# Designing an antibody Fv against a metagenomic DUF4406 domain-containing protein

Target: MRVIYIAGKYRDTTSIDKLNNINHHTRVAYKLLLEGWAVFSPIMNTAHFDDLSQEIIMSNDLEILSRCDAIYVLNNWEDSRGAKMELAVARKLKMEIYYEENIKQAKMLKGGER

Starting Fv, with heavy (H:) and light (L:) chains each numbered sequentially: VH: EVQLVESGGGLVQPGGSLRLSCAASGFTLGKVSMHWVRQAPGKGLEWVASIDAKFDFTSYADSVKGRFTISADTSKNTAYLQMNSLRAEDTAVYYCARNLSERLFESFVSELAYWGQGTLVTVSS VL: DIQMTQSPSSLSASVGDRVTITCRASQSIGNSLAWYQQKPGSAPSLLIYSASKLHSGVPSRFSGSRSGTDFTLTISSLQPEDFATYYCQQADVLAPPTFGQGTKVEIK

The two are predicted to dock like this:
């Protein structure tokens, strides 16, 4: 069974937006489990460790990422410095990279394609 | 012993280009991040750009995005800052600096333990 | 981006004085804060990392502390070589680095 790491935005300016980011990871994790992946979500793993420095959390996450088979990059990754760092590491390690489909772009393509 | 030596500064006209070099010794670039920090005459410190050479992760201050490019040549143990479309407000002493830790995934931490002597860039007609 | 508000912008003090410089982050950065000393004509040097840890070779009269998003650099007994400009810098890995505007410590 192959292991996939979810990379995407976590930290945000409001508690509601932070919760929405966590729920985004959860929905994707559930989908990937149904597709037959073993799934690691760094955000679900460390969500309750608000008193740890981001230095410690990021180092832990990158160590786990390096042991995964693939990275799944959420469509909000360009707004996340952490996701950009994870992607840079994944590229160097020549991991398989999957990008979440942009729902707005995909919907527009279906509507205009035919 | 860790040493950083900047070179390539000088006088340049607005719109011109310069390439700064930071020759490193006492460590390998592949284990650390390298940073450029500038200081305009009589002013404070301003971070400019960073590179983690192993993971090819670069970041730039908004004031220099699209004009400046940070790079590293691990075979020469040297970091570079290519500065294009220079403006008068880019006039500063440019320092290169290295992060504190050599541990593999700690290169993204930007506490700057080692600094070069700086090189002056003057952008003037 | 994370703004660092440093105060005071300058202060005058005598040798032997206790000096306190503060820095406030615009959002939580944990302990990811560094303090630097810069003497005229020289590069900055690292004094404190991780908010409170002394860098190698830094005299014990320097200390750093944190309360929430407020950070303090303290010089317990000012020495002649401590007249310099001091900068804080946030080092949160999830944000690009930013510096405070600096505090110039002058001899009275």
């Amino acid at each position: 069974m192959r292991v996939i790491y979810i990379a995407g935005k976590y930290r945000d300016t409001t508690s509601i937006d932070k919760l929405n980011n966590i729920n985004h990871h959860t929905r994707v994790a559930y989908k990937l489990l149904l597709e037959g992946w073993a799934v690691f979500s760094p955000i679900m793993n460390t969500a309750h460790f608000d008193d740890l420095s981001q230095e410690i959390i990021m180092s832990n996450d990158l160590e786990i990422l390096s042991r995964c088979d693939a990275i799944y990059v959420l469509n909000n990754w360009e707004d996340s410095r952490g996701a950009k760092m994870e992607l840079a590491v994944a590229r160097k390690l020549k991991m398989e990279i999957y990008y979440e489909e942009n729902i707005k772009q995909a919907k527009m393509l279906k509507g205009g394609e035919r | 012993e860790v040493q950083l030596v900047e070179s390539g500064g000088g006088l340049v006209q607005p719109g011109g280009s310069l390439r700064l070099s930071c020759a490193a010794s006492g460590f390998t670039l592949g284990k650390v991040s390298m940073h450029w920090v500038r200081q305009a005459p009589g002013k404070g410190l301003e971070w400019v750009a960073s590179i983690d050479a192993k993971f090819d992760f670069t970041s730039y201050a908004d004031s220099v995005k699209g004009r400046f490019t940070i790079s590293a040549d691990t075979s020469k143990n040297t970091a570079y800052l290519q500065m294009n479309s220079l403006r008068a407000e880019d006039t500063a002493v440019y320092y290169c600096a290295r992060n504190l830790s050599e541990r593999l995934f700690e290169s993204f931490v930007s506490e700057l333990a080692y600094w070069g002597q700086g090189t002056l860039v003057t952008v003037s007609s | 981006d994370i703004q660092m508000t440093q105060s005071p912008s300058s202060l005058s003090a005598s040798v032997g004085d206790r000096v306190t410089i503060t820095c406030r982050a615009s959002q939580s950065i944990g302990n990811s804060l560094a303090w630097y000393q810069q003497k005229p004509g020289s590069a900055p040097s690292l004094l404190i990392y991780s908010a409170s840890k002394l860098h190698s070779g830094v005299p014990s009269r320097f200390s750093g502390s944190r309360s929430g998003t407020d950070f303090t650099l303290t010089i317990s007994s000012l020495q002649p070589e401590d007249f310099a400009t001091y900068y804080c810098q946030q080092a949160d890995v999830l944000a690009p680095p930013t510096f405070g505007q600096g505090t110039k410590v002058e001899i009275k």

All structures and binding effects here are computed predictions, not laboratory measurements.

## Round 1: lysine in place of H:Phe57, leucine in place of H:Phe105

H:Phe57 (CDR-H2) rests on the target's Arg81, Lys84, Met85 and Ala88, while H:Phe105 (CDR-H3) contacts its Ser59, Leu62 and Glu63. Would these edits mature affinity?

Result: No, predicted affinity erodes sharply against the template, the best design so far. No reliable pose emerges, and either edit could be responsible.

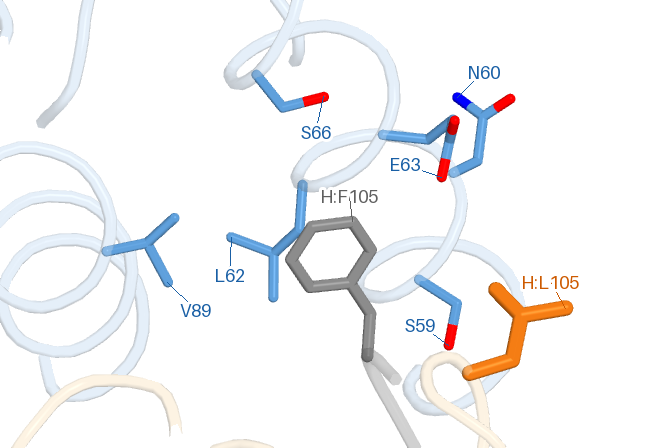
Leucine (orange) in place of H:Phe105 (gray), overlaid on the template's pose near target Leu62 and Glu63 (blue). Only one of the repeated predictions is pictured each time, with dashes for its possible hydrogen bonds; only those that persist from model to model count as bonds in the text.

## Round 2: leucine in place of H:Phe57

This ring covers the target helix from Arg81 to Ala88. How does leucine affect recognition?

Result: Predicted recognition suffers badly, with no dependable pose. The patch probably needs a broad, flat side chain.

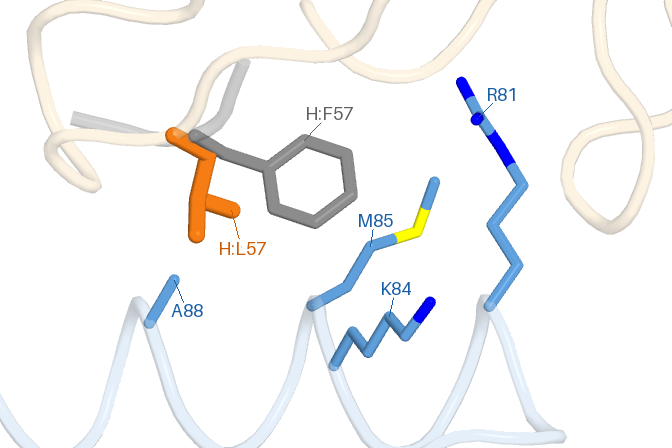
Leucine in place of H:Phe57, overlaid on the template's pose near Arg81 and Met85.

## Round 3: leucine in place of L:Ser50, arginine in place of L:Asp92

L:Ser50 (CDR-L2) grazes Glu55, while L:Asp92 (CDR-L3) salt-bridges Arg11 and touches Gln54. Does the Fv bind better with these edits?

Result: No, predicted binding is about the same. Leucine still grazes Glu55, and arginine keeps Gln54 but faces Arg11's like charge. New contacts from L:Val93 and L:Leu94 may compensate.

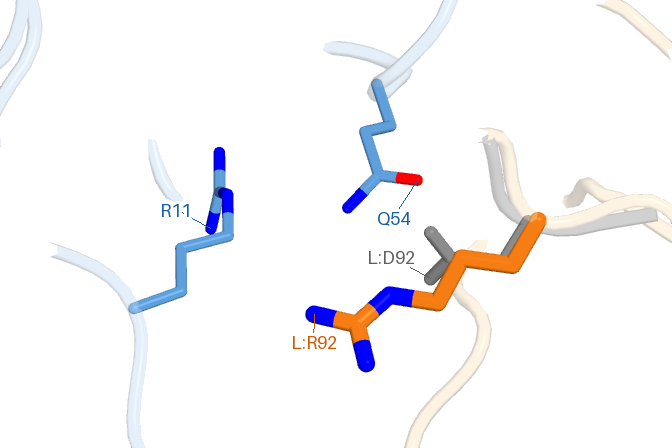
Arginine in place of L:Asp92, beside Arg11 and Gln54.

## Round 4: tryptophan in place of H:Phe55

H:Phe55 (CDR-H2) lies against Ala88, Val89 and Lys92. Which way does affinity move?

Result: Upward in the prediction, making this the template. Tryptophan trades Ala88 for Leu93, so its larger ring may cover more hydrophobic surface.

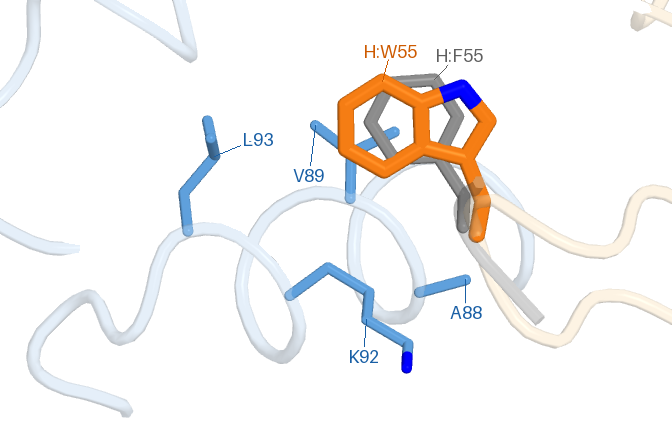
Tryptophan in place of H:Phe55, beside Val89, Lys92 and Leu93.

## Round 5: lysine in place of H:Glu111

H:Glu111 (CDR-H3) sits near the similarly charged Glu55. Is this an affinity-maturing edit?

Result: No, predicted affinity stays flat, and the template stands. Lysine forms a salt bridge with Glu55, but competition from water may cancel the benefit.

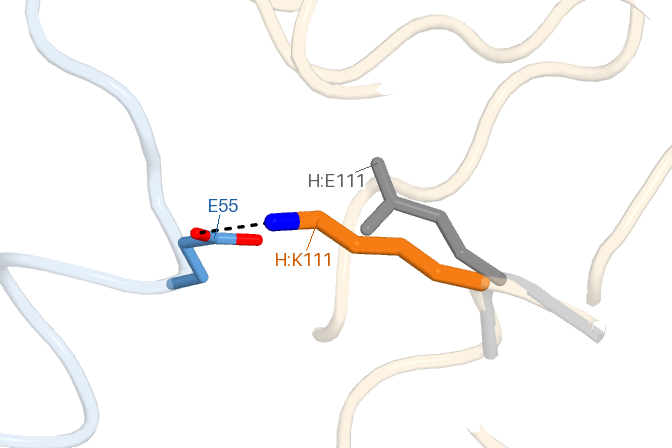
Lysine in place of H:Glu111, beside Glu55.

## Round 6: tyrosine in place of H:Phe57, glutamine in place of L:Val93

H:Phe57 covers the Met85 patch. L:Val93 (CDR-L3) nestles against Gln54, Glu55 and Met58, its backbone hydrogen-bonding to Arg81. What happens to recognition?

Result: Predicted recognition suffers greatly, leaving no trustworthy pose. Both edits add polarity, but this round cannot separate them.

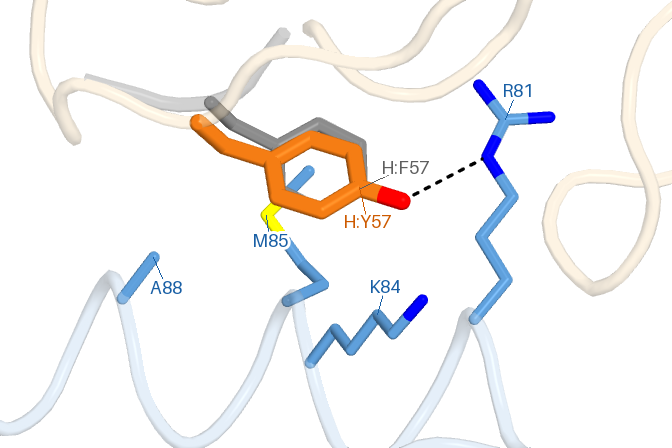
Tyrosine in place of H:Phe57, near Arg81, Lys84 and Met85.

## Round 7: tyrosine in place of H:Phe108

H:Phe108 (CDR-H3) sits among Leu62, Met85 and Val89. Does tyrosine give better binding?

Result: No, predicted binding is far worse. The ring loses Leu62, and L:Val93 loses Met58. A hydroxyl probably fits poorly in this nonpolar site.

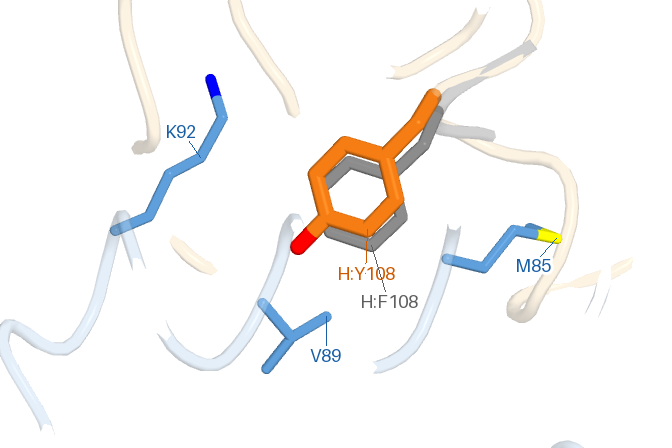
Tyrosine in place of H:Phe108 near Met85 and Val89, with the template overlaid on the new pose.

## Round 8: tyrosine in place of both H:Phe57 and H:Glu111

H:Phe57 spans Arg81 to Ala88, and H:Glu111 faces Glu55. Which way does affinity go?

Result: Predicted affinity rises, and both edits enter the template. H:Tyr57 keeps its contacts except Arg81, while H:Tyr111 lies against Glu55 and hydrogen-bonds to it. Either could contribute. Since H:Tyr57 is tolerated here, glutamine becomes the likelier cause in round 6.

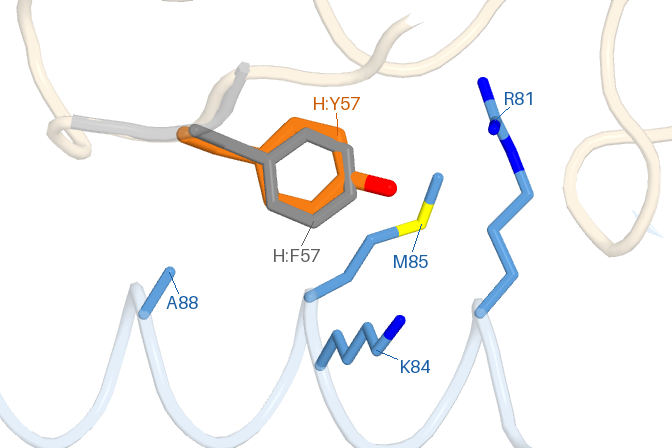
Tyrosine in place of H:Phe57, beside Lys84, Met85 and Ala88.

## Round 9: leucine in place of H:Phe105, tyrosine in place of H:Phe108

Both rings now touch Leu62 and Val89, with H:Phe105 also reaching Glu63 and H:Phe108 reaching Met85. Would this pair mature affinity?

Result: No, predicted affinity erodes steeply, and no convincing pose remains. H:Tyr108 was already damaging alone, so leucine's share is unknown.

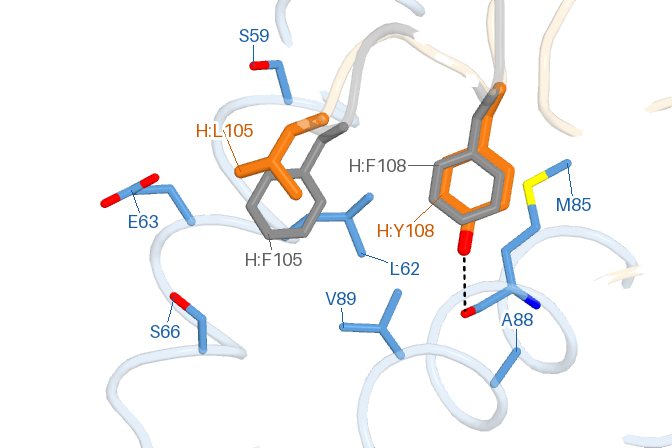
Leucine in place of H:Phe105 and tyrosine in place of H:Phe108, near Leu62, Met85 and Val89.

## Round 10: tyrosine in place of H:Lys54, phenylalanine in place of L:Ser50

H:Lys54 (CDR-H2) only brushes Lys92, and L:Ser50 now hydrogen-bonds to Glu55. How does recognition respond?

Result: Predicted recognition improves, giving a new template. H:Tyr54 leans on Lys92 and L:Phe50 on Glu55 and Ile56, although H:Asp56 loses its salt bridge to Lys92. Extra packing at either site may outweigh the lost polar contacts.

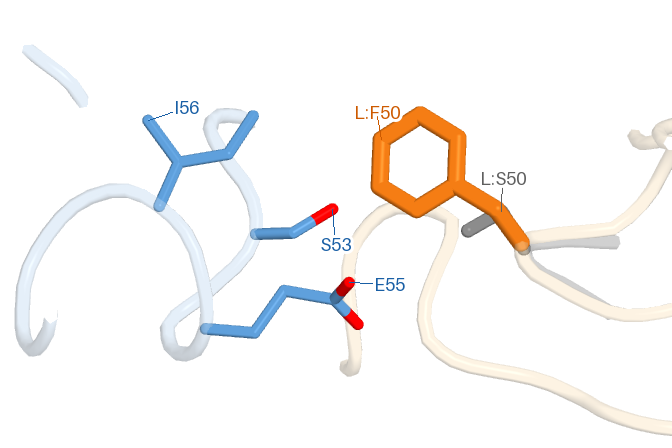
Phenylalanine in place of L:Ser50, beside Glu55 and Ile56.

## Round 11: glycine in place of H:Phe105

This ring touches Leu62, Glu63 and Val89. Is binding better with glycine?

Result: No, it is predicted to be worse. Glycine makes no lasting contact, suggesting that the ring's packing matters.

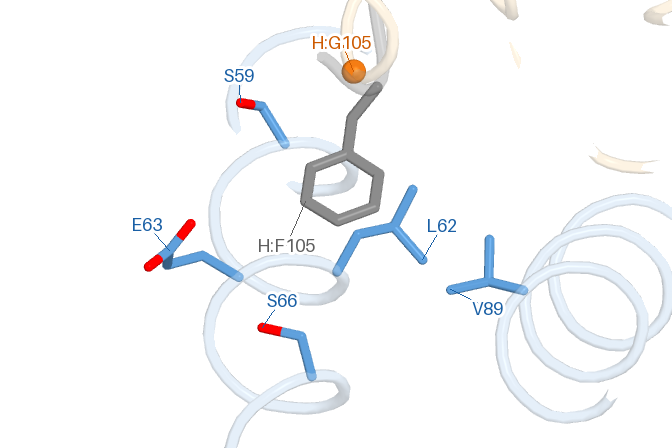
Glycine in place of H:Phe105, near Leu62, Glu63 and Val89.

## Round 12: serine in place of H:Tyr54, arginine in place of H:Val109

H:Tyr54 rests on Lys92, and H:Val109 (CDR-H3) on Glu55. Where does affinity move?

Result: Downward in the prediction. Serine hardly reaches Lys92, and H:Phe105 trades Val89 for Ser66. Arginine adds a salt bridge to Glu55 and H:Asp56 regains its own, but these apparently cannot repay the lost packing.

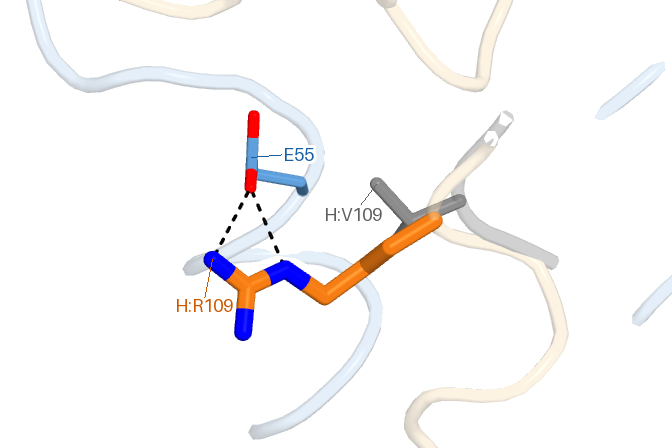
Arginine in place of H:Val109, beside Glu55.

## Round 13: glutamate in place of L:Val93

The valine fits against Gln54, Glu55 and Met58. Would glutamate mature affinity?

Result: No, predicted affinity erodes severely. Glutamate keeps Glu55 and the backbone bond to Arg81, but exchanges Gln54 and Met58 for Met85. Together with round 6, this suggests that longer, polar side chains fit badly here.

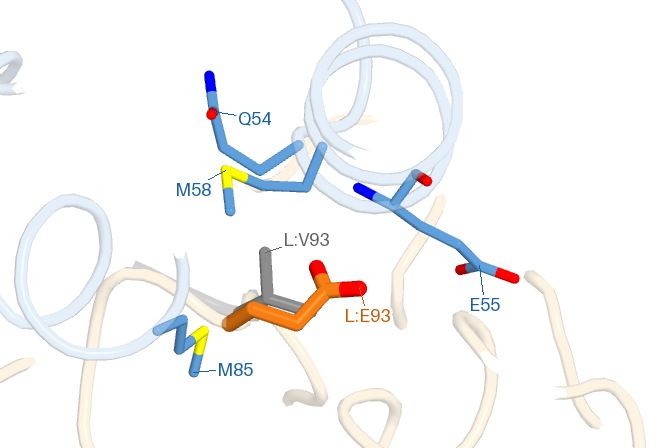
Glutamate in place of L:Val93, near Glu55, Met58 and Met85.

## Round 14: phenylalanine in place of both H:Trp55 and H:Tyr57

H:Trp55 covers Val89, Lys92 and Leu93, while H:Tyr57 covers Lys84, Met85 and Ala88. How does recognition change?

Result: Predicted recognition looks essentially the same, so the template stays. H:Phe55 lacks the Leu93 contact and H:Phe57 recovers Arg81. These may offset each other, or the exact rings may matter little now.

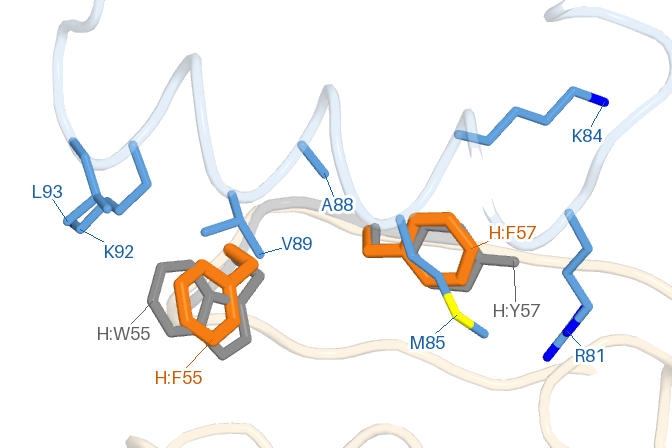
Phenylalanine in place of H:Trp55 and H:Tyr57, near Arg81, Met85, Val89 and Leu93.

## Round 15: phenylalanine in place of H:Tyr54, tyrosine in place of L:Leu94

H:Tyr54 touches Lys92, and L:Leu94 (CDR-L3) touches Arg11 and Gln54. Does the Fv bind better?

Result: No, modelled binding is worse. H:Phe54 keeps Lys92, while L:Tyr94 keeps Gln54 and leaves Arg11 for Met58, Gly82 and Met85. These contacts do not explain the decline.

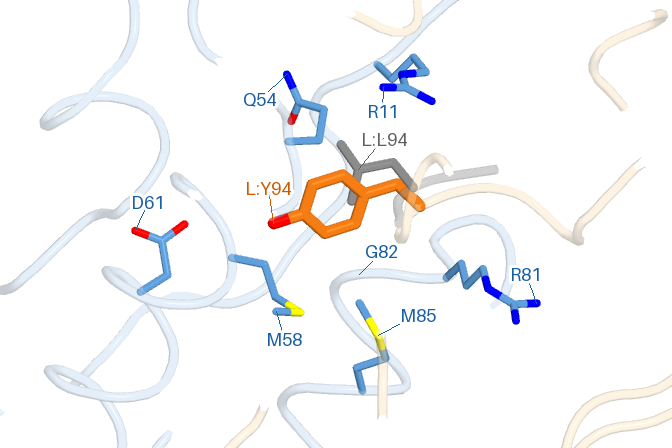
Tyrosine in place of L:Leu94, near Gln54, Met58, Gly82 and Met85.

## Round 16: tyrosine in place of H:Trp55, leucine in place of H:Phe108

H:Trp55 reaches Val89, Lys92 and Leu93, and H:Phe108 bridges Leu62, Met85 and Val89. Which direction does affinity take?

Result: Predicted affinity falls. Tyrosine loses Leu93, and leucine retains only Met85. Underfilling the H:Phe108 site is a plausible cause, though neither edit is isolated.

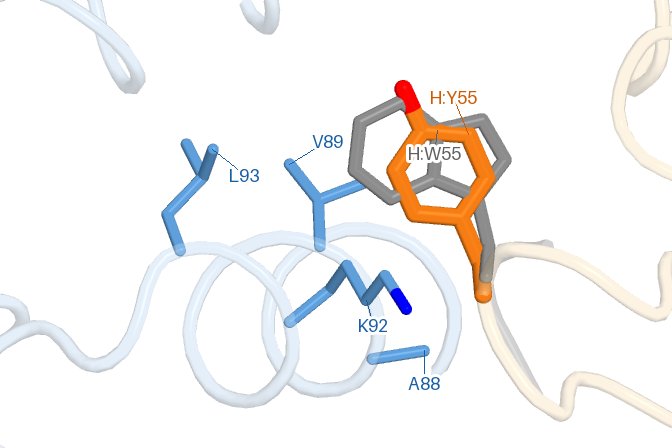
Tyrosine in place of H:Trp55, near Val89, Lys92 and Leu93.

## Round 17: threonine in place of L:Ser32

L:Ser32 (CDR-L1) hydrogen-bonds to Glu55. Does threonine mature affinity?

Result: No, predicted affinity erodes. Threonine loses that bond and merely skims Ser53, Gln54 and Glu55, perhaps because its methyl group misaligns the hydroxyl.

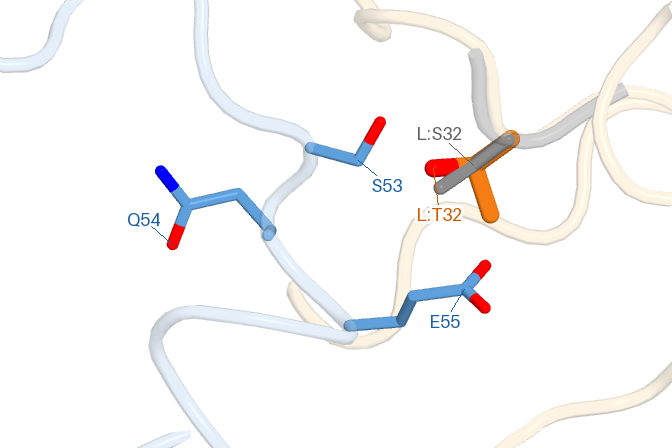
Threonine in place of L:Ser32, near Ser53, Gln54 and Glu55.

## What this target wants from a binder

The best design is the round 10 template, which carries H:Tyr54, H:Trp55, H:Tyr57, H:Tyr111 and L:Phe50 and is predicted to bind far better than the start.

Final Fv: VH: EVQLVESGGGLVQPGGSLRLSCAASGFTLGKVSMHWVRQAPGKGLEWVASIDAYWDYTSYADSVKGRFTISADTSKNTAYLQMNSLRAEDTAVYYCARNLSERLFESFVSYLAYWGQGTLVTVSS VL: DIQMTQSPSSLSASVGDRVTITCRASQSIGNSLAWYQQKPGSAPSLLIYFASKLHSGVPSRFSGSRSGTDFTLTISSLQPEDFATYYCQQADVLAPPTFGQGTKVEIK

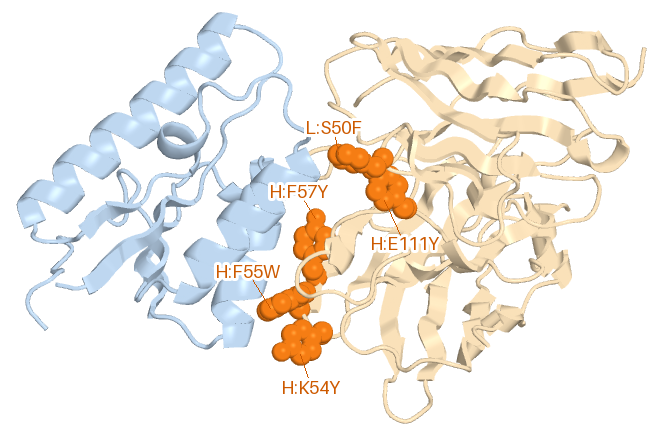
The final complex, with the target pale blue, the binder pale orange and changed side chains as orange spheres.

The predictions favor aromatic rings over the target's helices. H:Phe108 and H:Phe105 cover the hydrophobic surface around Leu62 and Val89. The Met85 patch accepts H:Phe57 or H:Tyr57, and the Lys92 end suits H:Tyr54 with H:Trp55, though the tryptophan's advantage depends on context.

Around Glu55, they favor compact, nonpolar L:Val93, hydrogen bonds from L:Ser32 and H:Tyr111, and packing from L:Phe50, although those last two residues each arrived with another edit.

They disfavor losing the ring at H:57 or H:105, adding a hydroxyl to H:Phe108, and putting a long polar side chain at L:93. Neither variant with a new salt bridge to Glu55 improves predicted binding, so close fit appears to matter more than charge pairing.